Reading a minibinder interface with an archaeal archease

A tryptophan juts from a helix of the target, an archease domain-containing protein from Archaea, and offers a broad aromatic face among several glutamates. Against this site lies a three-helix minibinder of 91 residues. Nothing here comes from a binding experiment: structures and outcomes alike are computed.

Target sequence: MASWSILPTTADVGFLAEGKDIVELFKMSSLALQSIRYGLTPENPMPWAEGENISFSISKTDREDRDLVAWLEEVNWLSESGSSIMRITDVSISDDQILSEGVRFEIGEIDPVIEIKAVTHHELEIGMKESEEGSNTVYWAKVILDV

Starting binder: MTIPELKAEVDRLNRRIRRAAKELRRRGISSERLERLYREWRAVRVEVSEATAEGAKNPSDKAAQQVLLLLQASVRAATKYLREIAEAMAQ

Here is the predicted structure of the unmutated complex.
Amino acid sequence: MASWSILPTTADVGFLAEGKDIVELFKMSSLALQSIRYGLTPENPMPWAEGENISFSISKTDREDRDLVAWLEEVNWLSESGSSIMRITDVSISDDQILSEGVRFEIGEIDPVIEIKAVTHHELEIGMKESEEGSNTVYWAKVILDV
Amino acid sequence: MTIPELKAEVDRLNRRIRRAAKELRRRGISSERLERLYREWRAVRVEVSEATAEGAKNPSDKAAQQVLLLLQASVRAATKYLREIAEAMAQ
């Protein structure tokens, strides 16, 4: 089950994201990051729209946590520099790269509420757990942002 | 330069890069060289973040030296990228 929430911190901004596999976790983390930029929440969600197709890739390493941070840094950069929002639709992970595809669109009527300077390794956690029912694996990530 | 001084310089350069990147997109300017320099700059930023977190978790002289070297590399990569952006905009 895919979800995300704001971490309850007093000094830092961050999120917890969950997904059924690593690909869904990446997509949910991207949604969380971009939602935070615009002050949106799961209860006041991203107003998706149509847009242009995009793709990008990053080099894969032997560490999933490092890969997630590097990937989110690219999402942050591309969305901020383009003054746009990216709905990531597909993530393909190979031995040497992480290829992502999606749709980029502009939200002309919503302004960013914060600037995300960086995605950090500070207290970075990524893991797996069993679902509440015990029948499925849930992938999760806890990410702190530098604002 | 000390680590705090280098961090401040990197922050300043990164802010300039973010502003310049928005202008590049607005003007539709792109090239293979700009893309390569962006990737080099981004890669060093990720390394700085990782080394900083590791050094905070396990302090040592070696950890501090690694952060110092990576911050110096970040200054060089950012400076090179900004120079290339300025040249591209001048054309």

Binder residues Ile17, Ala21, Tyr38 and Trp41 gather around target Trp77. The binder's second helix runs on past target Glu74 and Glu73 toward Arg66, Arg63 and His121. Every change below is in the binder, and each mutant is compared with the parent sequence, meaning the best design so far.

What does p.Ala43Arg + p.Ala78Gly do to the starting binder?

Prediction: Binding is expected to stay about the same, and the parent sequence is kept. Position 43 in the second helix and position 78 in the third make no lasting contact with the target, before or after.

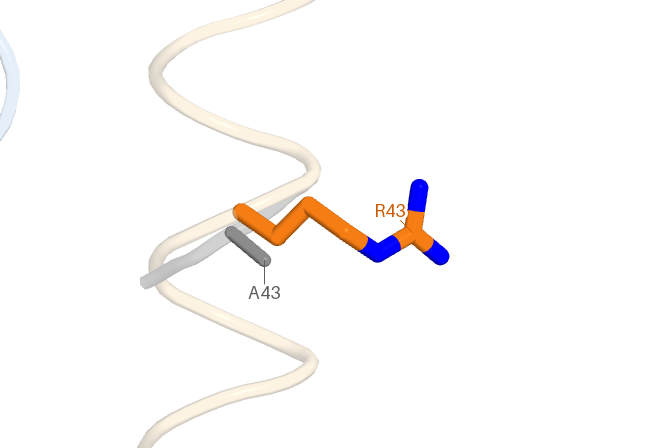
The p.Ala43Arg change, with the old side chain gray and the new one orange; target residues, blue in close-ups, are too distant to be drawn here. In every panel, a dashed line is a polar contact in that particular model; some don't hold up in repeat predictions, and the text doesn't count them.

How does the smaller aromatic ring of p.Trp41Phe fare?

Prediction: This mutant is expected to bind about as well, and is not adopted. Phenylalanine rests against target Trp77 as tryptophan does, and binder Arg42 gains contact with target Glu73. Either ring seems to serve.

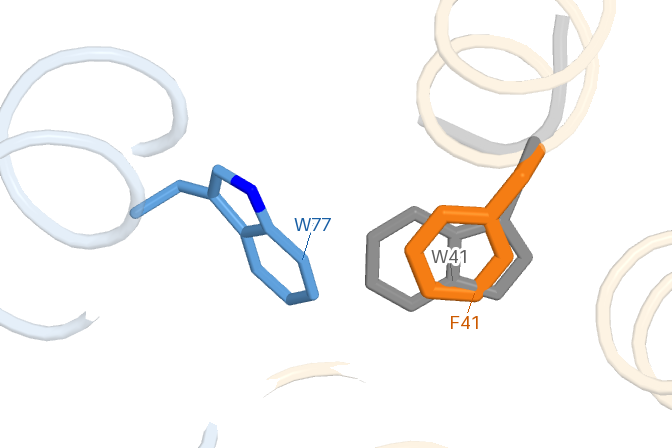
The p.Trp41Phe change beside target Trp77.

What follows from p.Ile17Met + p.Ser49Phe + p.Glu50Ser?

Prediction: A weaker binder is expected. In the parent sequence, Ile17 touches target Trp77, Ser49 hydrogen-bonds to the backbone and side chain of target His121, and Glu50 pairs with target Arg63 and Arg66. The mutant cannot be placed reliably. Phenylalanine lacks serine's hydroxyl, but any of the changes could contribute.

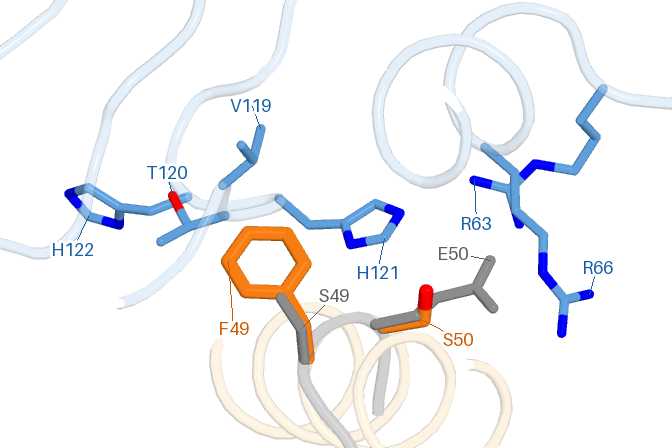
The p.Ser49Phe + p.Glu50Ser changes, overlaid on the parent pose near target Arg63, Arg66 and His121.

What happens when charges shift through p.Ser49Glu + p.Glu50Lys + p.Asn58Asp?

Prediction: The mutant is expected to be a weaker binder. Its placement is uncertain, but lysine would face target Arg63 and Arg66 with a like charge, and glutamate may crowd target His121. Binder Asn58, in a loop, has no stable contact to lose.

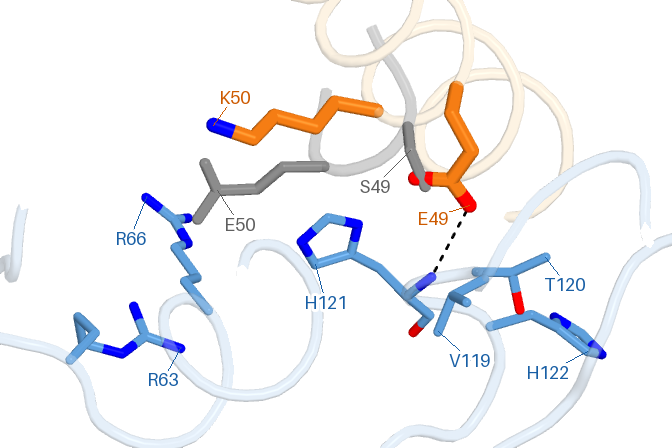
The p.Ser49Glu + p.Glu50Lys changes with target Arg63, Arg66 and His121.

How does p.Tyr38Trp + p.Trp41Val + p.Ser49Arg compare?

Prediction: Binding is expected to weaken, and no dependable complex emerges. The changes remove the tyrosine that hydrogen-bonds to target Glu74, a ring lying against target Trp77, and the serine at target His121. Their separate costs are unknown.

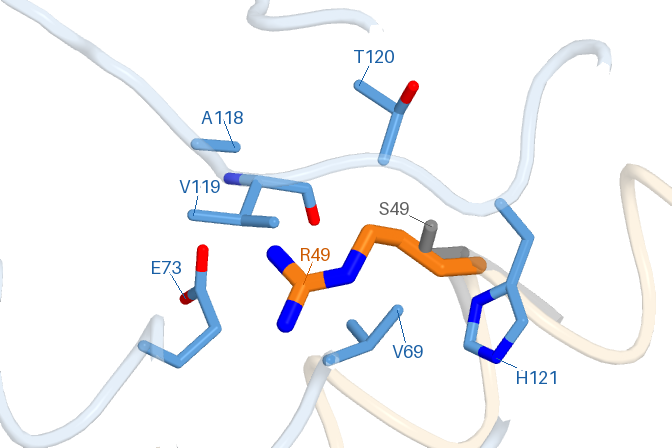
The p.Ser49Arg change, laid onto the parent pose near target Glu73, Val119 and His121.

What is the effect of p.Arg25Met + p.Arg42Leu + p.Glu50Asn?

Prediction: This combination is expected to be a weaker binder. Methionine removes a positive charge near target Arg104, but the other changes give up salt bridges to target Glu74, Arg63 and Arg66. With no trustworthy bound model, it is unclear whether anything replaces them.

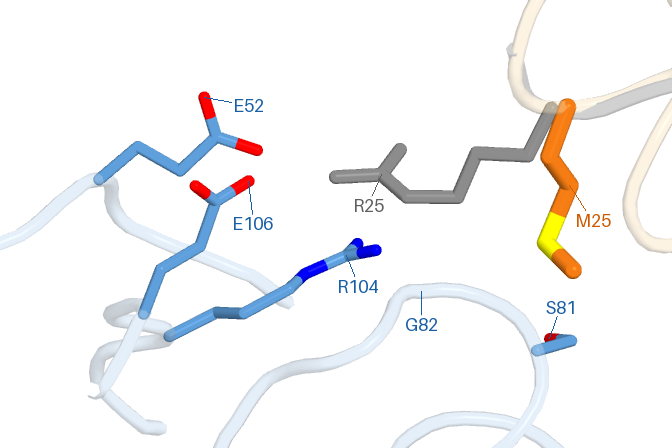
The p.Arg25Met change, superimposed on the parent pose near target Ser81, Gly82 and Arg104.

What comes of p.Tyr38His + p.Arg45Lys, both in the second helix?

Prediction: The mutant is expected to be a stronger binder and becomes the parent sequence. His38 keeps the hydrogen bond to target Glu74 and the contact with Trp77, though it no longer packs against Glu74. Lys45, like arginine, pairs with target Glu73 and bonds to the backbone of target Lys117. Binder Arg42 gains packing against Glu73. Such similar contacts do not readily explain the gain.

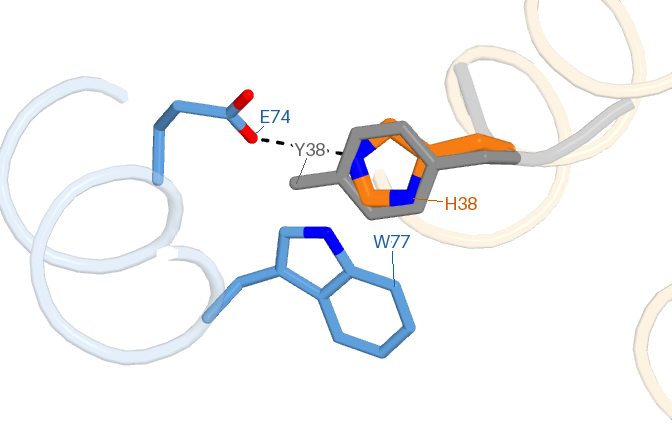
The p.Tyr38His change with target Glu74 and Trp77.

What does p.Ser49Pro do on its own?

Prediction: A much weaker binder is expected, with no reliable docking. Proline has no hydroxyl to bond with target His121 and no backbone amide hydrogen to support the helix, so both lost bonds and distortion are plausible causes.

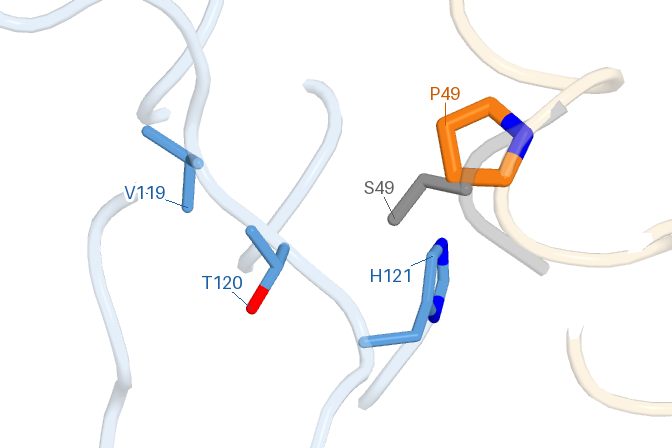
The p.Ser49Pro change beside target Val119, Thr120 and His121.

How does the binder respond to p.Asp11Phe + p.Glu47Tyr + p.Ser49Gln?

Prediction: It is expected to bind far more weakly. Binder Asp11 and Glu47 only graze target Lys117 and Arg66, respectively, but aromatic replacements would erase any charge attraction there. Glutamine may also be too long to copy serine's bonds to target His121. The mutant's position is unresolved.

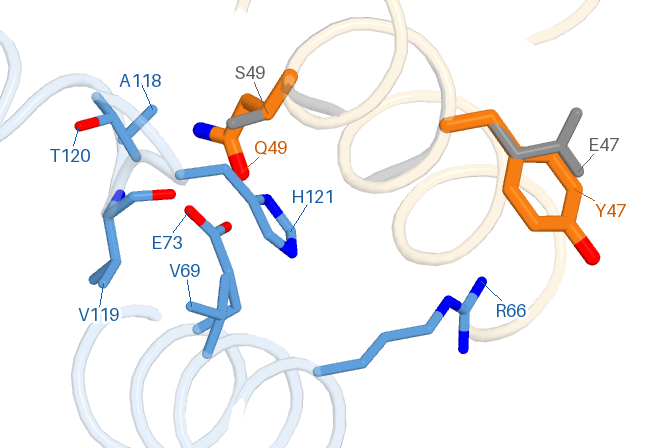
The p.Glu47Tyr + p.Ser49Gln changes, overlaid on the parent pose near target Arg66, Val119 and His121.

Where does p.Ser49Tyr + p.Ala53Thr + p.Tyr81Ser lead?

Prediction: The result is expected to be a weaker binder. Two small side chains facing target His121 grow, while the third helix loses a ring that brushes target Trp77. Crowding is a reasonable guess, although the complex is too uncertain to show it.

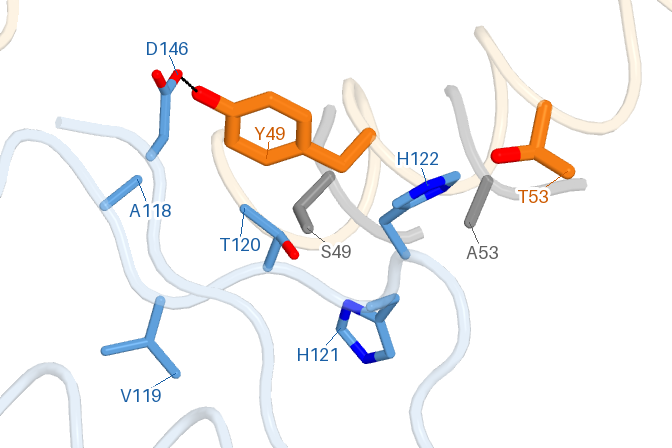
The p.Ser49Tyr + p.Ala53Thr changes near target Thr120, His121 and His122.

What about p.Arg18Glu + p.His38Leu + p.Glu50Lys?

Prediction: Much weaker binding is expected, without a settled pose. In the parent sequence, Arg18 pairs with target Glu80 and Glu115, and Glu50 with target Arg63 and Arg66. Reversing both charges probably turns attraction into repulsion. Leucine also cannot keep histidine's hydrogen bond to target Glu74.

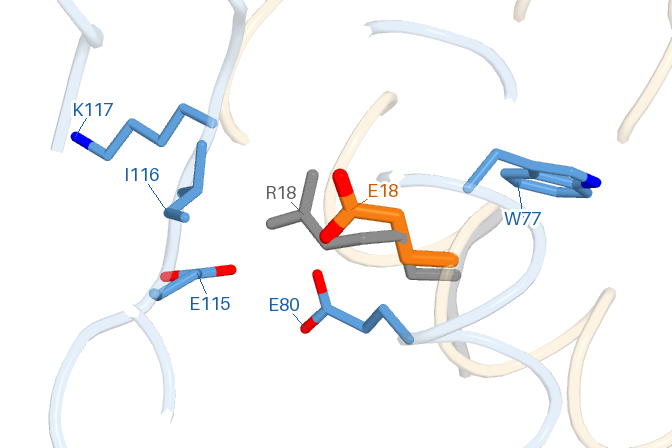
The p.Arg18Glu change, laid onto the parent pose near target Glu80, Glu115 and Lys117.

What does the single change p.Glu47Met bring?

Prediction: This mutant is expected to be a weaker binder. The glutamate's glancing contact with target Arg66 disappears, and methionine finds no steady partner, although binder Arg25 now touches target Ser81. A negative charge near Arg66 may matter more than the faint contact suggests.

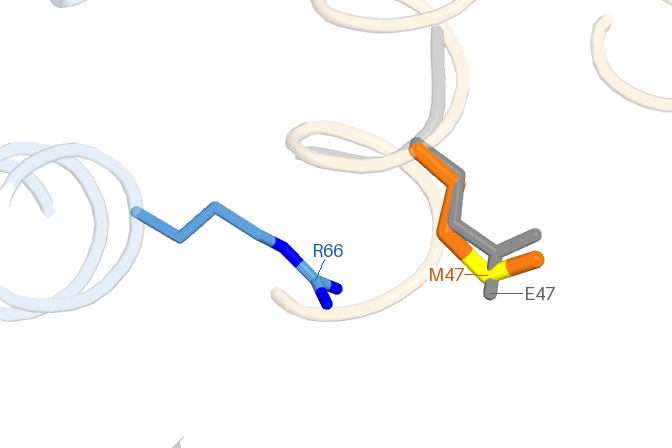
The p.Glu47Met change with target Arg66.

How do the neighbouring amides of p.Ser49Gln + p.Glu50Asn perform?

Prediction: They are expected to make a weaker binder. Gln49 bonds to the backbone of target Val119 in place of His121. Asn50 still touches target Arg66 but forms no salt bridges. Elsewhere, binder His38 gains a hydrogen bond to target Trp77, while target Lys117 loses its bond to binder Lys45 and lies near the like charge of binder Arg15. The new bonds apparently do not cover the losses.

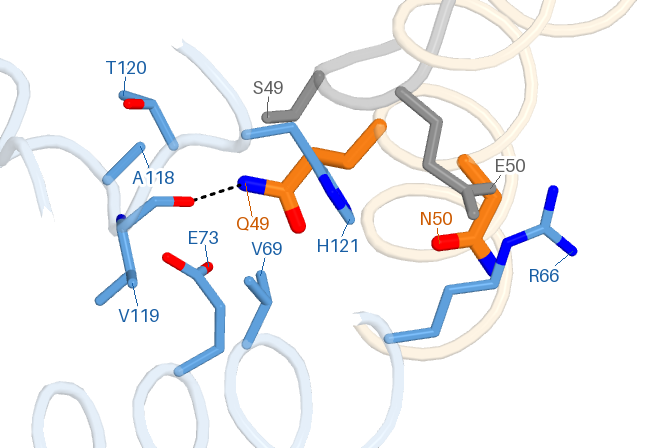
The p.Ser49Gln + p.Glu50Asn changes with target Arg66, Val119 and His121.

What results from p.Ala21Gln + p.Lys22Arg + p.Glu47Arg?

Prediction: Expect a much weaker binder, with no well-defined bound arrangement. In the first helix, Ala21 sits against target Trp77, and Lys22 against target Glu80 and Ser81. Glutamine may not fit beside the tryptophan, and arginine at position 47 could repel target Arg66.

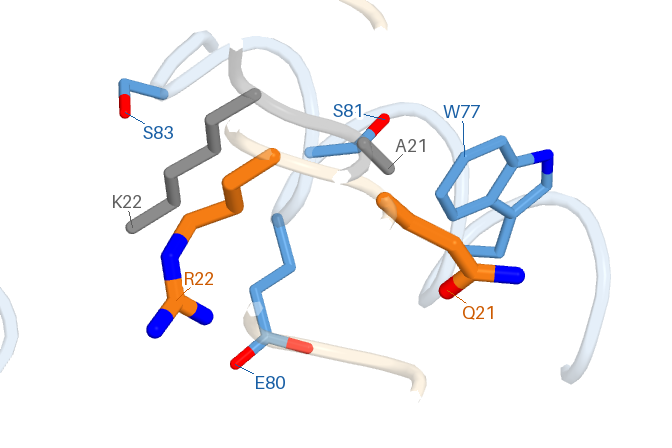
The p.Ala21Gln + p.Lys22Arg changes near target Trp77, Glu80 and Ser81.

How does p.Arg25Phe + p.Arg42Gln + p.Glu50Leu fare?

Prediction: It is expected to be a much stronger binder, and all three changes join the parent sequence. Where Arg25 touches target Gly82 and approaches the like charge of Arg104, Phe25 covers target Leu78, Ser81 and Gly82. Gln42 trades a salt bridge with target Glu74 for a hydrogen bond to the Glu73 backbone. Leu50 gives up both arginine salt bridges but stays against target His121.

Nearby, binder Glu47 now pairs with target Arg66, binder Lys22 replaces Arg18 as the salt-bridge partner of target Glu80, and binder Lys45 loses its bond to the target backbone. Nonpolar packing at both ends of the site may drive the gain, though no change is isolated. Methionine, leucine and asparagine at these same positions are predicted to weaken the starting binder, so the particular side chains seem to matter.

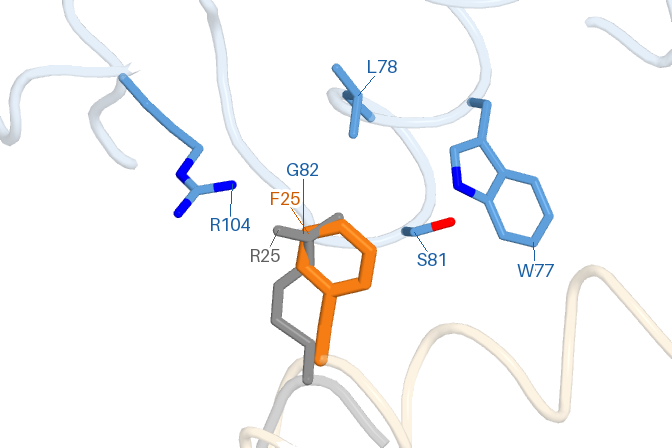
The p.Arg25Phe change with target Leu78, Ser81, Gly82 and Arg104.

What does p.Ala21Gln + p.Ser49His do to this parent sequence?

Prediction: The mutant is expected to be a far weaker binder and cannot be positioned with confidence. Ala21 against target Trp77 and Ser49 against the target His121 backbone both give way to larger residues, suggesting too little room at one or both sites.

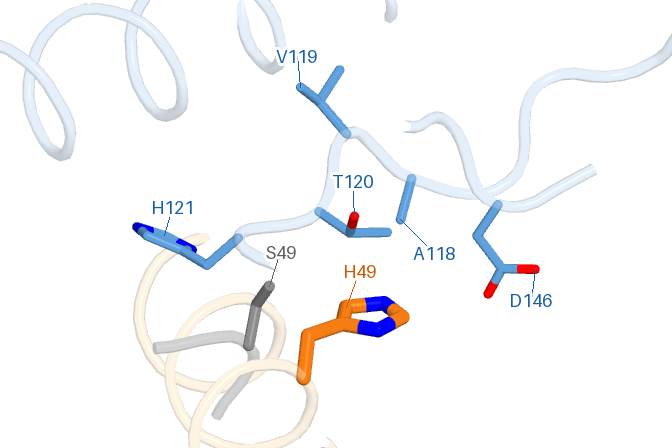
The p.Ser49His change near target Val119, Thr120 and His121.

What follows from p.Lys45Arg + p.Glu47His + p.Leu50Lys?

Prediction: Binding is expected to be much weaker, and the pose is uncertain. Arginine could keep the salt bridge to target Glu73, as it does in the starting binder. However, histidine removes the acid paired with target Arg66, and lysine replaces the leucine on target His121 with a positive charge, probably unwelcome beside the target's arginines.

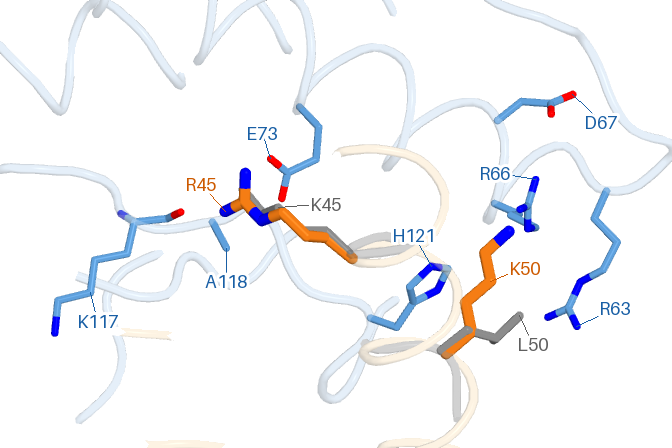
The p.Lys45Arg + p.Leu50Lys changes, overlaid on the parent pose near target Arg63, Arg66, Glu73 and His121.

What happens when p.Glu47Asp shortens the acid by one carbon?

Prediction: A stronger binder is expected, and the change is kept. Asp47 preserves the salt bridge to target Arg66, which also gains a hydrogen bond to the backbone of binder Ala43. Binder Val46 now meets target Glu73, and binder Leu50 meets target Arg63. The shorter side chain may let the helix settle closer.

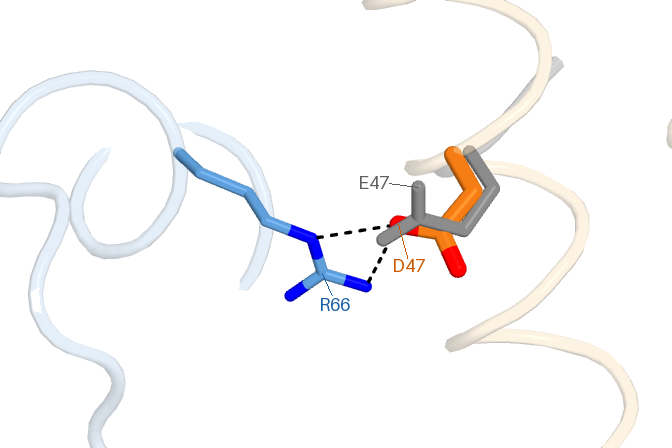
The p.Glu47Asp change with target Arg66.

The best design overall carries p.Arg25Phe + p.Tyr38His + p.Arg42Gln + p.Arg45Lys + p.Glu47Asp + p.Glu50Leu and is expected to be a much stronger binder than the starting design.

Final binder: MTIPELKAEVDRLNRRIRRAAKELFRRGISSERLERLHREWQAVKVDVSLATAEGAKNPSDKAAQQVLLLLQASVRAATKYLREIAEAMAQ

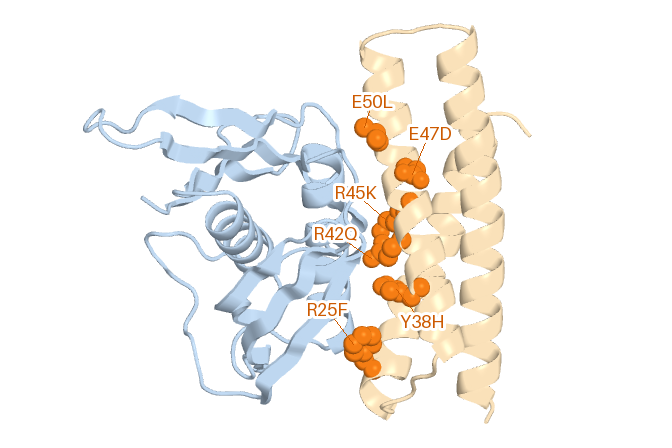
The whole final complex, with the target pale blue, the binder pale orange and side chains that differ from the start as orange spheres.

The predictions favor a binder that surrounds target Trp77 with Ile17, a small Ala21, His38, Tyr81 and an aromatic ring at position 41, either tryptophan or phenylalanine. Alongside, the best design lays Phe25 over target Leu78, Ser81 and Gly82. It answers the target's acids with positive or polar side chains: Arg18 for Glu115, Lys22 for Glu80, His38 for Glu74, and Lys45 for Glu73, whose backbone also bonds to binder Gln42.

At the other end, the predictions favor an acid at binder position 47 facing target Arg66, with aspartate ahead of glutamate. Binder Val46 packs along the target helix and Glu54 pairs with target Arg63, while Ser49, Leu50 and Ala53 hold target His121. The support for Asp47 comes from a single change, whereas the other adopted changes are supported only in groups.

The predictions argue against lysine at binder position 50, loss of the acid at 47, glutamine at 21 and charge reversal at 18, though most of these are tested only alongside other changes. Above all they favor keeping Ser49: every mutant that replaces it is expected to be a weaker binder, although only proline is tried alone.